Interviewer: The target is a DUF3617 family protein from Agrobacterium.

Target sequence: MGYLKTTVAVAAFSLVFVGTFASANEDSILGTWRGKYAESCKAVEDVTTEHFIKIGKNKTIGYEGECDVIRQTKKQGVHELQILCEAEGETVRDTLKIKVFSRDQISINGETYDRCK

Starting minibinder: DDFFQEILAGLPPPARLLFQRFRVRLRRIRRRYARSGDREGRRAAMLAVYERYLPRTPERYRPGLERYYRYALAQ

The two are predicted to dock like this:
């Protein structure tokens, strides 16, 4: 009765979402990234370390807060993100230069980061 | 400011935002006290900010925070 329709729809919908959003170009830098001084990705998830950054399509998230990604370019294999952050009621700008070493390892401004799952 | 940019260049992204906030706070204090010439009030206010930021700063980046603090005091 209803079990067959509901189960099939949920499974098909889930598979479509997984396949649709896996873009190699954009997904290469998106994710939760552990810095070299973080003990583990569990410490990142539990926020018991400051050594992480989350990179989304429109924002970055670190332990001090989040910033908006206002521009993203790619030159000679290096992604360049212009971010806009609120700092004590003012707006400040920063640039993240990101090199991709593999699906699970990048550098940001010369520092190595490992992907968290 | 070239000195601040040099300090930022040695920091990972998570710490850069904290240092940006620190700089903004100290700059406001310097502007607030610039007209009065109240050097002791400025020093006390800047020290209070430094003491608030120090425990928020990961230990490995605290030397950079102190270097910028001392530079800002001298300005």
């Amino acid at each position: 009765m209803g079990y067959l329709k509901t189960t099939v729809a949920v499974a098909a919908f889930s598979l479509v979402f997984v396949g649709t959003f896996a873009s190699a170009n954009e997904d290469s830098i998106l994710g939760t990234w552990r810095g070299k001084y973080a003990e583990s990705c569990k410490a990142v998830e539990d926020v018991t370390t400051e050594h992480f950054i989350k990179i989304g399509k429109n924002k970055t998230i670190g332990y001090e807060g989040e910033c908006d990604v206002i521009r993203q370019t790619k030159k000679q294999g290096v992604h360049e993100l212009q971010i806009l952050c609120e700092a004590e009621g003012e707006t400040v700008r920063d640039t993240l230069k990101i090199k991709v070493f593999s699906r699970d390892q990048i550098s940001i401004n010369g520092e190595t980061y490992d992907r968290c799952k | 400011d070239d000195f601040f940019q040099e300090i930022l260049a040695g920091l990972p992204p998570p710490a850069r935002l904290l240092f940006q906030r620190f700089r903004v706070r100290l700059r406001r204090i310097r502007r607030r006290y610039a007209r009065s010439g109240d050097r002791e009030g400025r020093r006390a206010a800047m020290l209070a900010v430094y003491e608030r930021y120090l425990p928020r700063t990961p230990e490995r980046y605290r030397p950079g925070l102190e270097r910028y603090y001392r530079y800002a005091l001298a300005q």

Designer: Every structure and binding verdict here is a prediction from a modeled interface, not a measurement.

Interviewer: Binder Q20, in helix 2, rests against target V92 and hydrogen-bonds to the backbone of R93. Is Q20R an upgrade or a downgrade?

Designer: A large predicted downgrade, so the starting design remains the incumbent. The variant has no reliable docked position. Another positive charge may be unwelcome beside target R93, on a helix already rich in arginine.

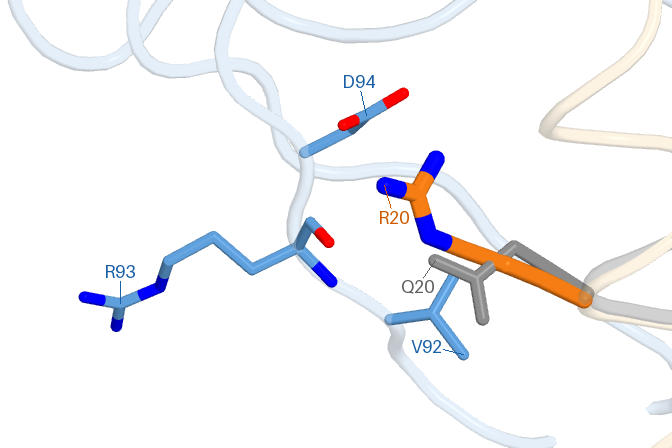
Q20R laid onto the earlier design's pose near target V92, R93 and D94, with the old side chain gray, the new one orange and target residues blue. Dashes in these pictures mark polar contacts in a single prediction; only those that persist from model to model count as bonds in the text.

Interviewer: Binder P14 touches target Y63. Binder R21 forms a salt bridge with target E64, hydrogen-bonds to the E64 and E86 backbones, and lies against A87 and E88. Is P14M with R21L likely to strengthen binding?

Designer: Yes, likely, and this becomes the incumbent. M14 reaches target E50 and G62, while L21 sits against A87 and E90. Binder R56 also gains a salt bridge to target E88. Nonpolar packing may outweigh the lost polar bonds, but neither swap can take the credit alone.

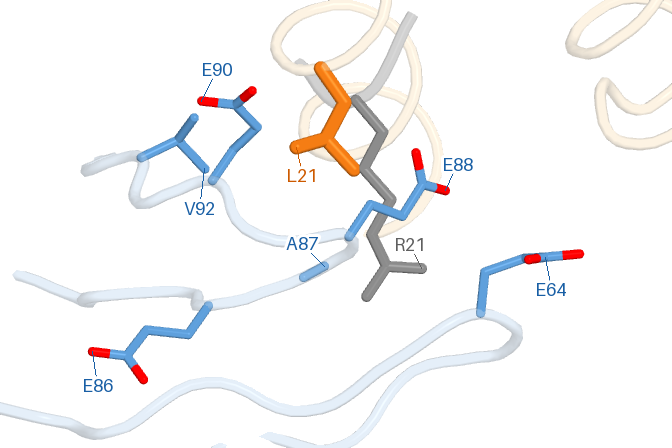
R21L with target E64, E86, A87, E88, E90 and V92.

Interviewer: Binder L17 contacts target C85, while L47, in helix 3, has no lasting contact with the target. Does L17V with L47R make this a weaker binder?

Designer: No, a stronger one by prediction, and both swaps carry forward. The smaller V17 still meets target C85, and R47 stays out of the interface. The contacts don't explain the gain or show which swap matters.

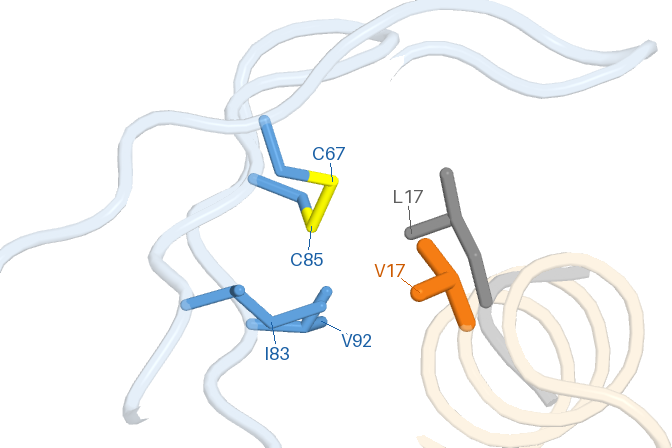
L17V with target C67, I83, C85 and V92.

Interviewer: Binder V24 leans on target E90. Will V24A let the binder engage the target more strongly?

Designer: No, about as strongly in the model, so the incumbent stays. Alanine still reaches target E90, though binder R25 loses its salt bridge there and its hydrogen bond to the E88 backbone. Valine's extra bulk seems to add little.

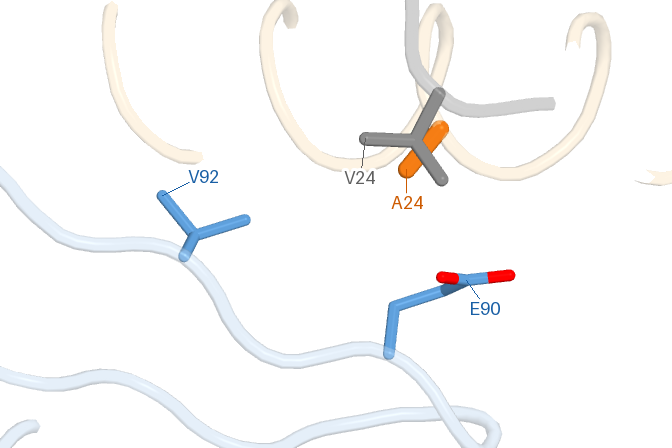
V24A beside target E90 and V92.

Interviewer: Binder R25 lies against target E88 and E90, forms salt bridges with both and hydrogen-bonds to the E88 backbone. Should I prioritize R25A?

Designer: No, deprioritize it, as predicted binding falls. Alanine makes no persistent contact, and binder Y53 loses its hydrogen bond to target E88 too. Arginine's reach and charge probably help hold this acidic turn, at least in this incumbent.

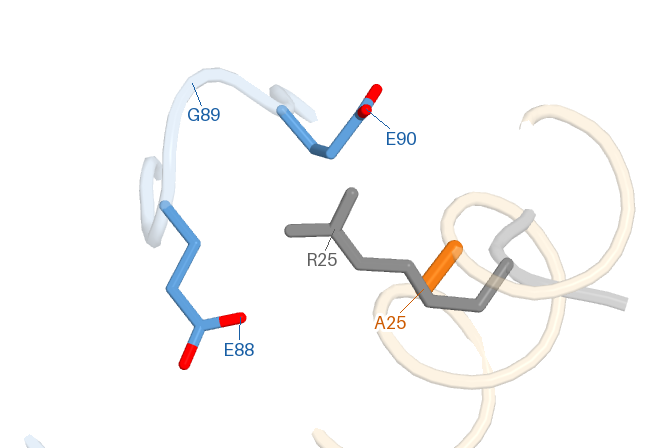
R25A beside target E88, G89 and E90.

Interviewer: Binder A15 only grazes target Y63, and binder L21 sits against target A87 and E90. Does A15Q with L21M make the binder stick better?

Designer: No, it makes predicted binding worse, and neither swap is kept. Q15 remains peripheral, while M21 shifts to target E86, A87 and V92. Binder R56 loses its salt bridge to target E64, and binder L18 and V24 lose contacts. That rearrangement may be the cost, but either swap could cause it.

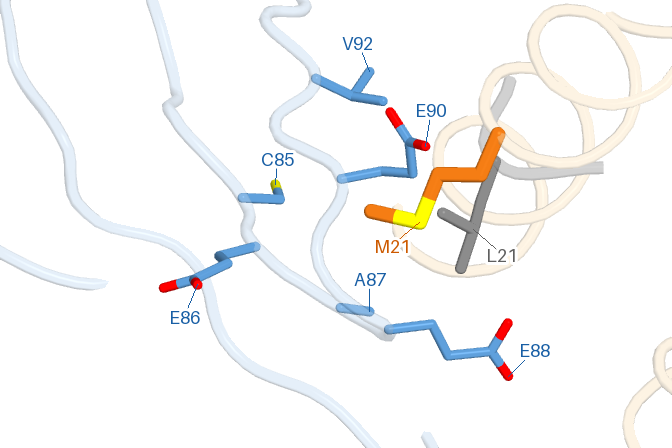
L21M with target C85, E86, A87, E88, E90 and V92.

Interviewer: Binder P12, in the loop before helix 2, just brushes target Y113. Is P12I an upgrade or a downgrade?

Designer: A large predicted upgrade, and the new incumbent. I12 nestles against target E50, H51 and Y63. Binder M14 adds a contact with target G65, and binder V17 with target V92. The branched hydrophobic side chain probably covers a surface that proline's compact ring leaves open.

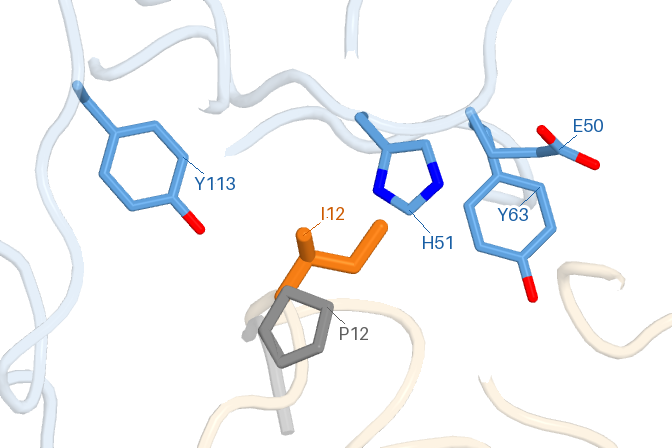
P12I with target E50, H51, Y63 and Y113.

Interviewer: Binder L18 now only skims target Y63 and E64. Is L18F likely to strengthen binding?

Designer: No, it probably weakens it greatly, so leucine stays. F18 finds no stable contact. Binder M14 and R56 stop packing against target E64, and R56 loses its backbone hydrogen bond with target Y63. I infer that the rigid ring displaces its neighbors, so light contact needn't mean spare room.

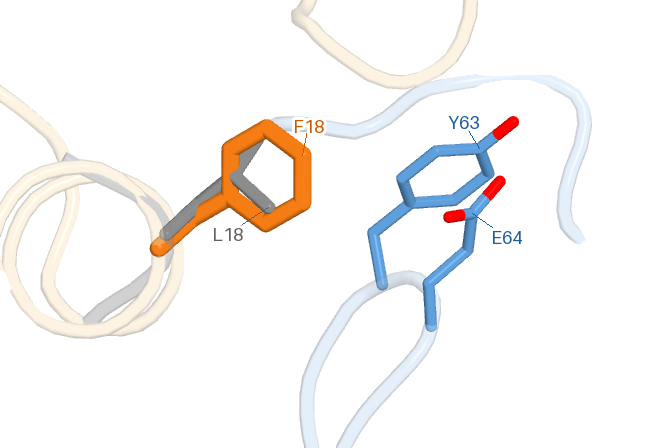
L18F beside target Y63 and E64.

Interviewer: In this incumbent, binder V24 still touches target E90. Does V24A make it a weaker binder now?

Designer: No, predicted binding is essentially unchanged, and the swap isn't kept. A24 holds the contact with target E90, and binder R60 picks up target H51. Again, a small side chain appears sufficient.

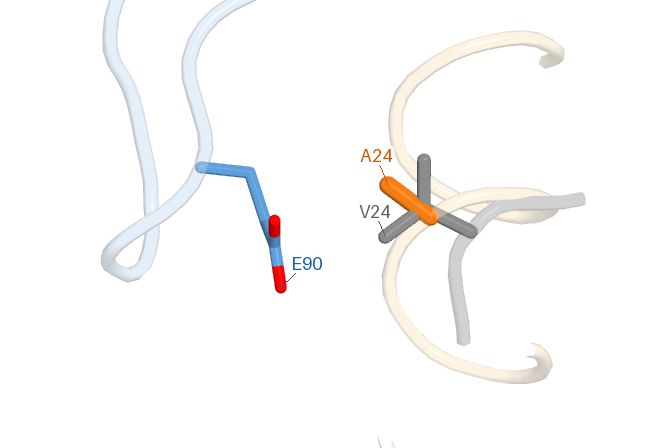
V24A beside target E90.

Interviewer: Binder L21 now rests against target E90 and V92. Will L21N let the binder engage the target more strongly?

Designer: No, far less strongly by prediction, so the incumbent stands. The model cannot place this variant with confidence. Asparagine is similar in size, but its amide needs hydrogen-bond partners and probably can't replace leucine's nonpolar fit against target V92.

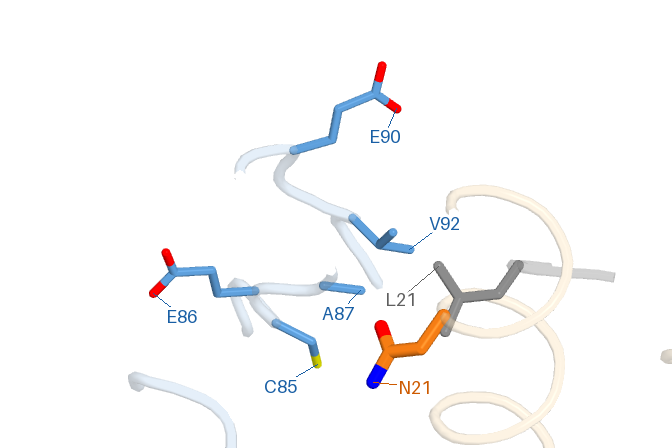
L21N with target C85, E86, A87, E90 and V92.

Interviewer: Binder R56, in helix 3, lies along target E64, forms salt bridges with E64 and E88, and makes a backbone hydrogen bond with Y63. Should I prioritize R56N?

Designer: No, deprioritize it, because predicted binding falls sharply. N56 has no sustained hold on the target. Binder I12 and M14 both lose target Y63, and M14 loses E64 as well. A short, neutral side chain presumably can't span the two glutamates, and nearby packing loosens.

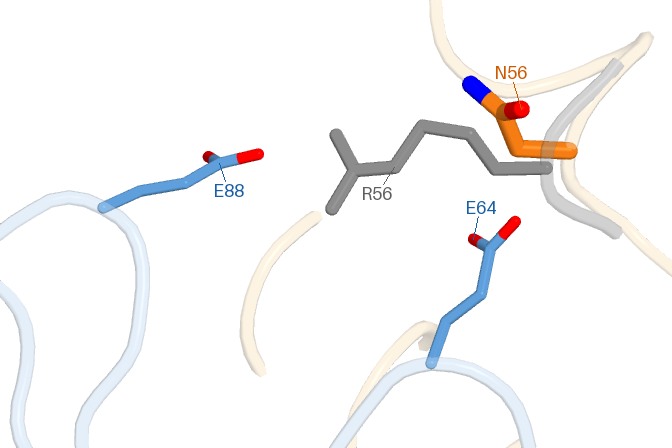
R56N with target E64 and E88.

Interviewer: Binder Q20 now contacts only target V92. Does Q20E make the binder stick better?

Designer: No, predicted binding stays roughly where it was, and the incumbent remains. Glutamate has nearly glutamine's shape and keeps the contact with target V92. Negative charge seems tolerated here, whereas arginine fared badly in the starting design.

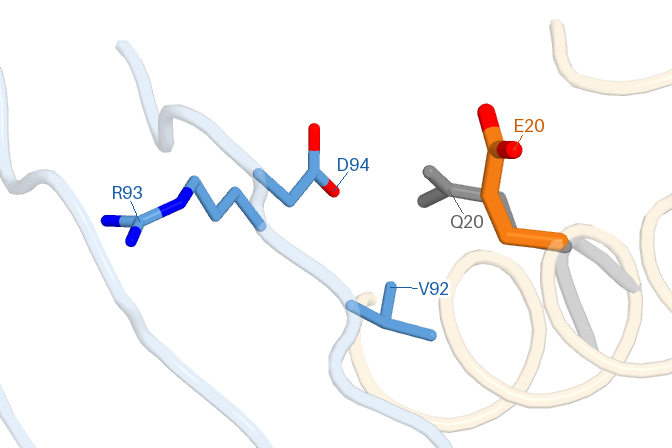
Q20E with target V92, R93 and D94.

Interviewer: Binder Q20 touches target V92, and binder R25 bonds to target E88 and E90. Is Q20L with R25A an upgrade or a downgrade?

Designer: Neither; the prediction is a sideways move, and the pair isn't adopted. L20 contacts target V92 and D94, while A25 gives up the arginine's bonds. Since R25A alone hurt earlier, leucine may compensate, or this incumbent may depend less on R25. This design can't separate those explanations.

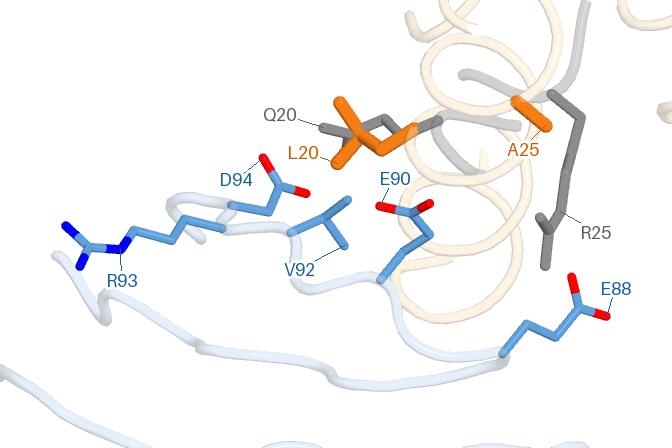
Q20L and R25A with target E88, E90, V92, R93 and D94.

Interviewer: Binder Y61, in helix 4, sits against target H51. Is Y61W likely to strengthen binding?

Designer: No, it probably weakens it, so tyrosine stays. W61 keeps target H51 and adds Y37, so the contacts don't account for the decline. The larger ring may fit less comfortably despite touching more.

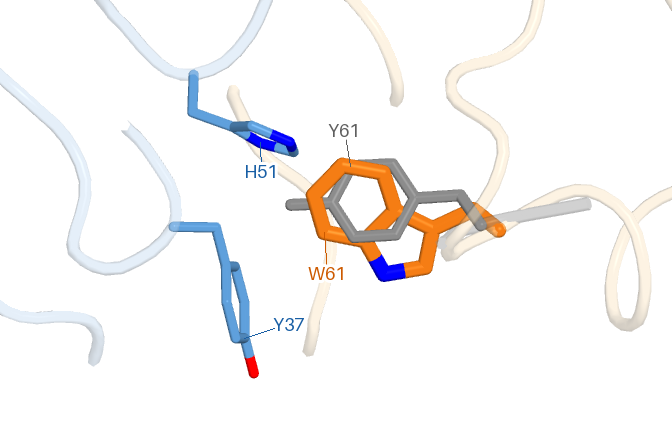
Y61W with target Y37 and H51.

Interviewer: Binder M14 runs along target G62, Y63, E64 and G65. Does M14F make this a weaker binder?

Designer: Yes, weaker in the model, and methionine stays. F14 meets target E50, Y63 and E64 but misses both glycines. Binder I12, P13 and V17 lose target Y63, L96 and V92, respectively. A flexible chain probably follows the exposed backbone at those glycines better than a stiff ring does.

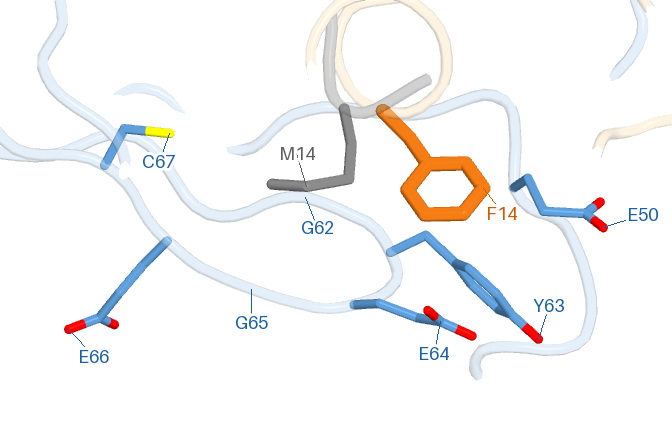
M14F with target E50 and the stretch from G62 to C67.

Interviewer: Back to binder Y61 and its contact with target H51. Will Y61D let the binder engage the target more strongly?

Designer: No, much less strongly by prediction, so it is set aside. D61 falls out of contact, binder I12 loses target Y63, and binder P13 slides from target I53 and L96 to I108. A few new contacts don't make up for it. Taken with tryptophan, this suggests that a ring of about tyrosine's size fits best.

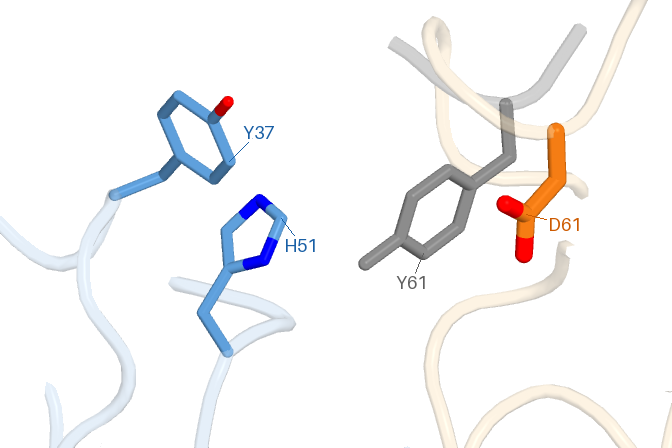
Y61D with target Y37 and H51.

Interviewer: Binder A15 lies at the fringe of target Y63, and binder R30, also in helix 2, makes no regular target contact. Should I prioritize A15V with R30N?

Designer: No, deprioritize it, as computed binding falls. Neither new residue gains a contact. Binder I12 loses target Y63, and binder R56 loses its packing and salt bridge with target E64. Both designs that enlarge A15 lose that bridge, which hints at crowding, but each includes a second swap.

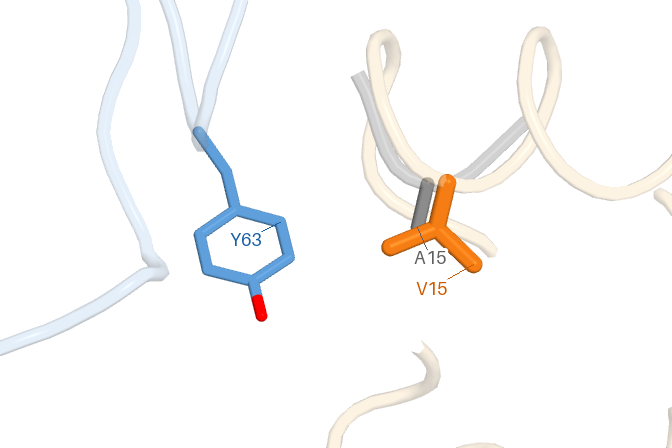
A15V beside target Y63.

Interviewer: Binder Q20 meets target V92, and binder V24 meets target E90. Does Q20L with V24A make the binder stick better?

Designer: No, modeled binding stays about level, and the incumbent holds. L20 again touches target V92 and D94, A24 keeps E90, and nearby contacts reshuffle. Since V24A alone is neutral, leucine probably offers little here, even with R25 present.

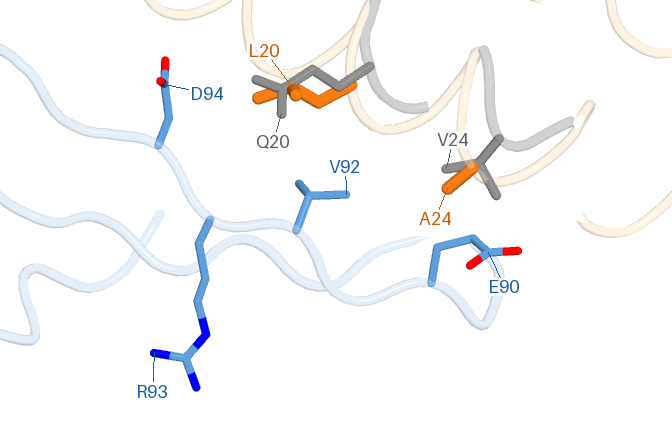
Q20L and V24A with target E90, V92, R93 and D94.

Interviewer: Binder R56 links target E64 and E88 and bonds with Y63. Is R56H an upgrade or a downgrade?

Designer: A steep predicted downgrade, so arginine stays. H56 keeps only a hydrogen bond to target E64, and binder M14 loses that residue. Histidine is shorter and mostly uncharged at neutral pH, so like asparagine it probably lacks the reach and charge to hold both glutamates.

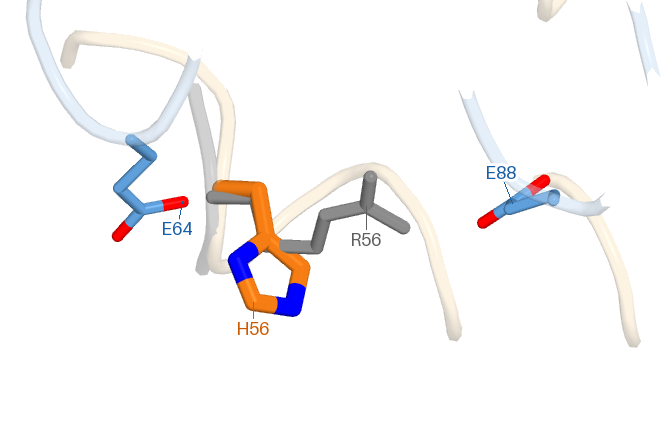
R56H with target E64 and E88.

Interviewer: Which design comes out best overall?

Designer: The one carrying P12I, P14M, L17V, R21L and L47R. It has a confidently modeled interface and is predicted to bind far better than the start.

Final sequence: DDFFQEILAGLIPMARVLFQLFRVRLRRIRRRYARSGDREGRRAAMRAVYERYLPRTPERYRPGLERYYRYALAQ

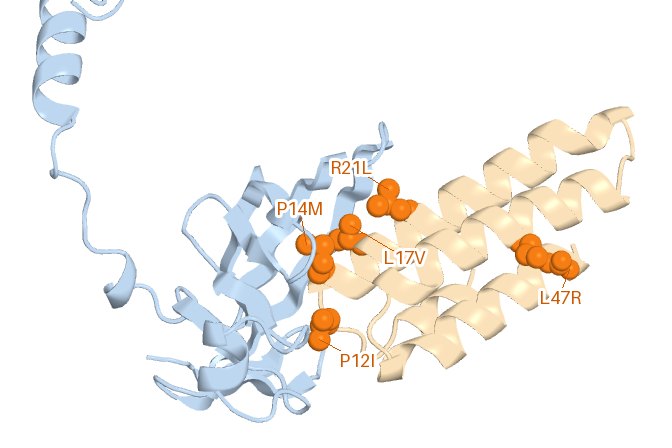
The whole final complex, with the target pale blue, the binder pale orange and side chains that differ from the start as orange spheres.

Interviewer: What does this target want from a binder?

Designer: The predictions favor well-fitted hydrophobic side chains flanked by arginines. Binder I12, the clearest single gain, covers target E50, H51 and Y63. Flexible M14 follows target G62 through G65, aliphatic V17 and L21 meet target V92, and aromatic Y61 rests against target H51.

The target's acidic residues favor long, positive partners. Binder R56, spanning target E64 and E88, matters most among those tested, while R25 helps at target E88 and E90 in at least one background. Binder R16 and R28 pair with target D94 and E90, though neither is tested by a swap.

Binder position 24 tolerates alanine, and position 20 accepts glutamate or, in paired swaps, leucine. The predictions argue against arginine at binder position 20, phenylalanine at 14 or 18, asparagine at 21, shorter neutral residues at 56, tryptophan or aspartate at 61 and, less certainly, extra bulk at 15.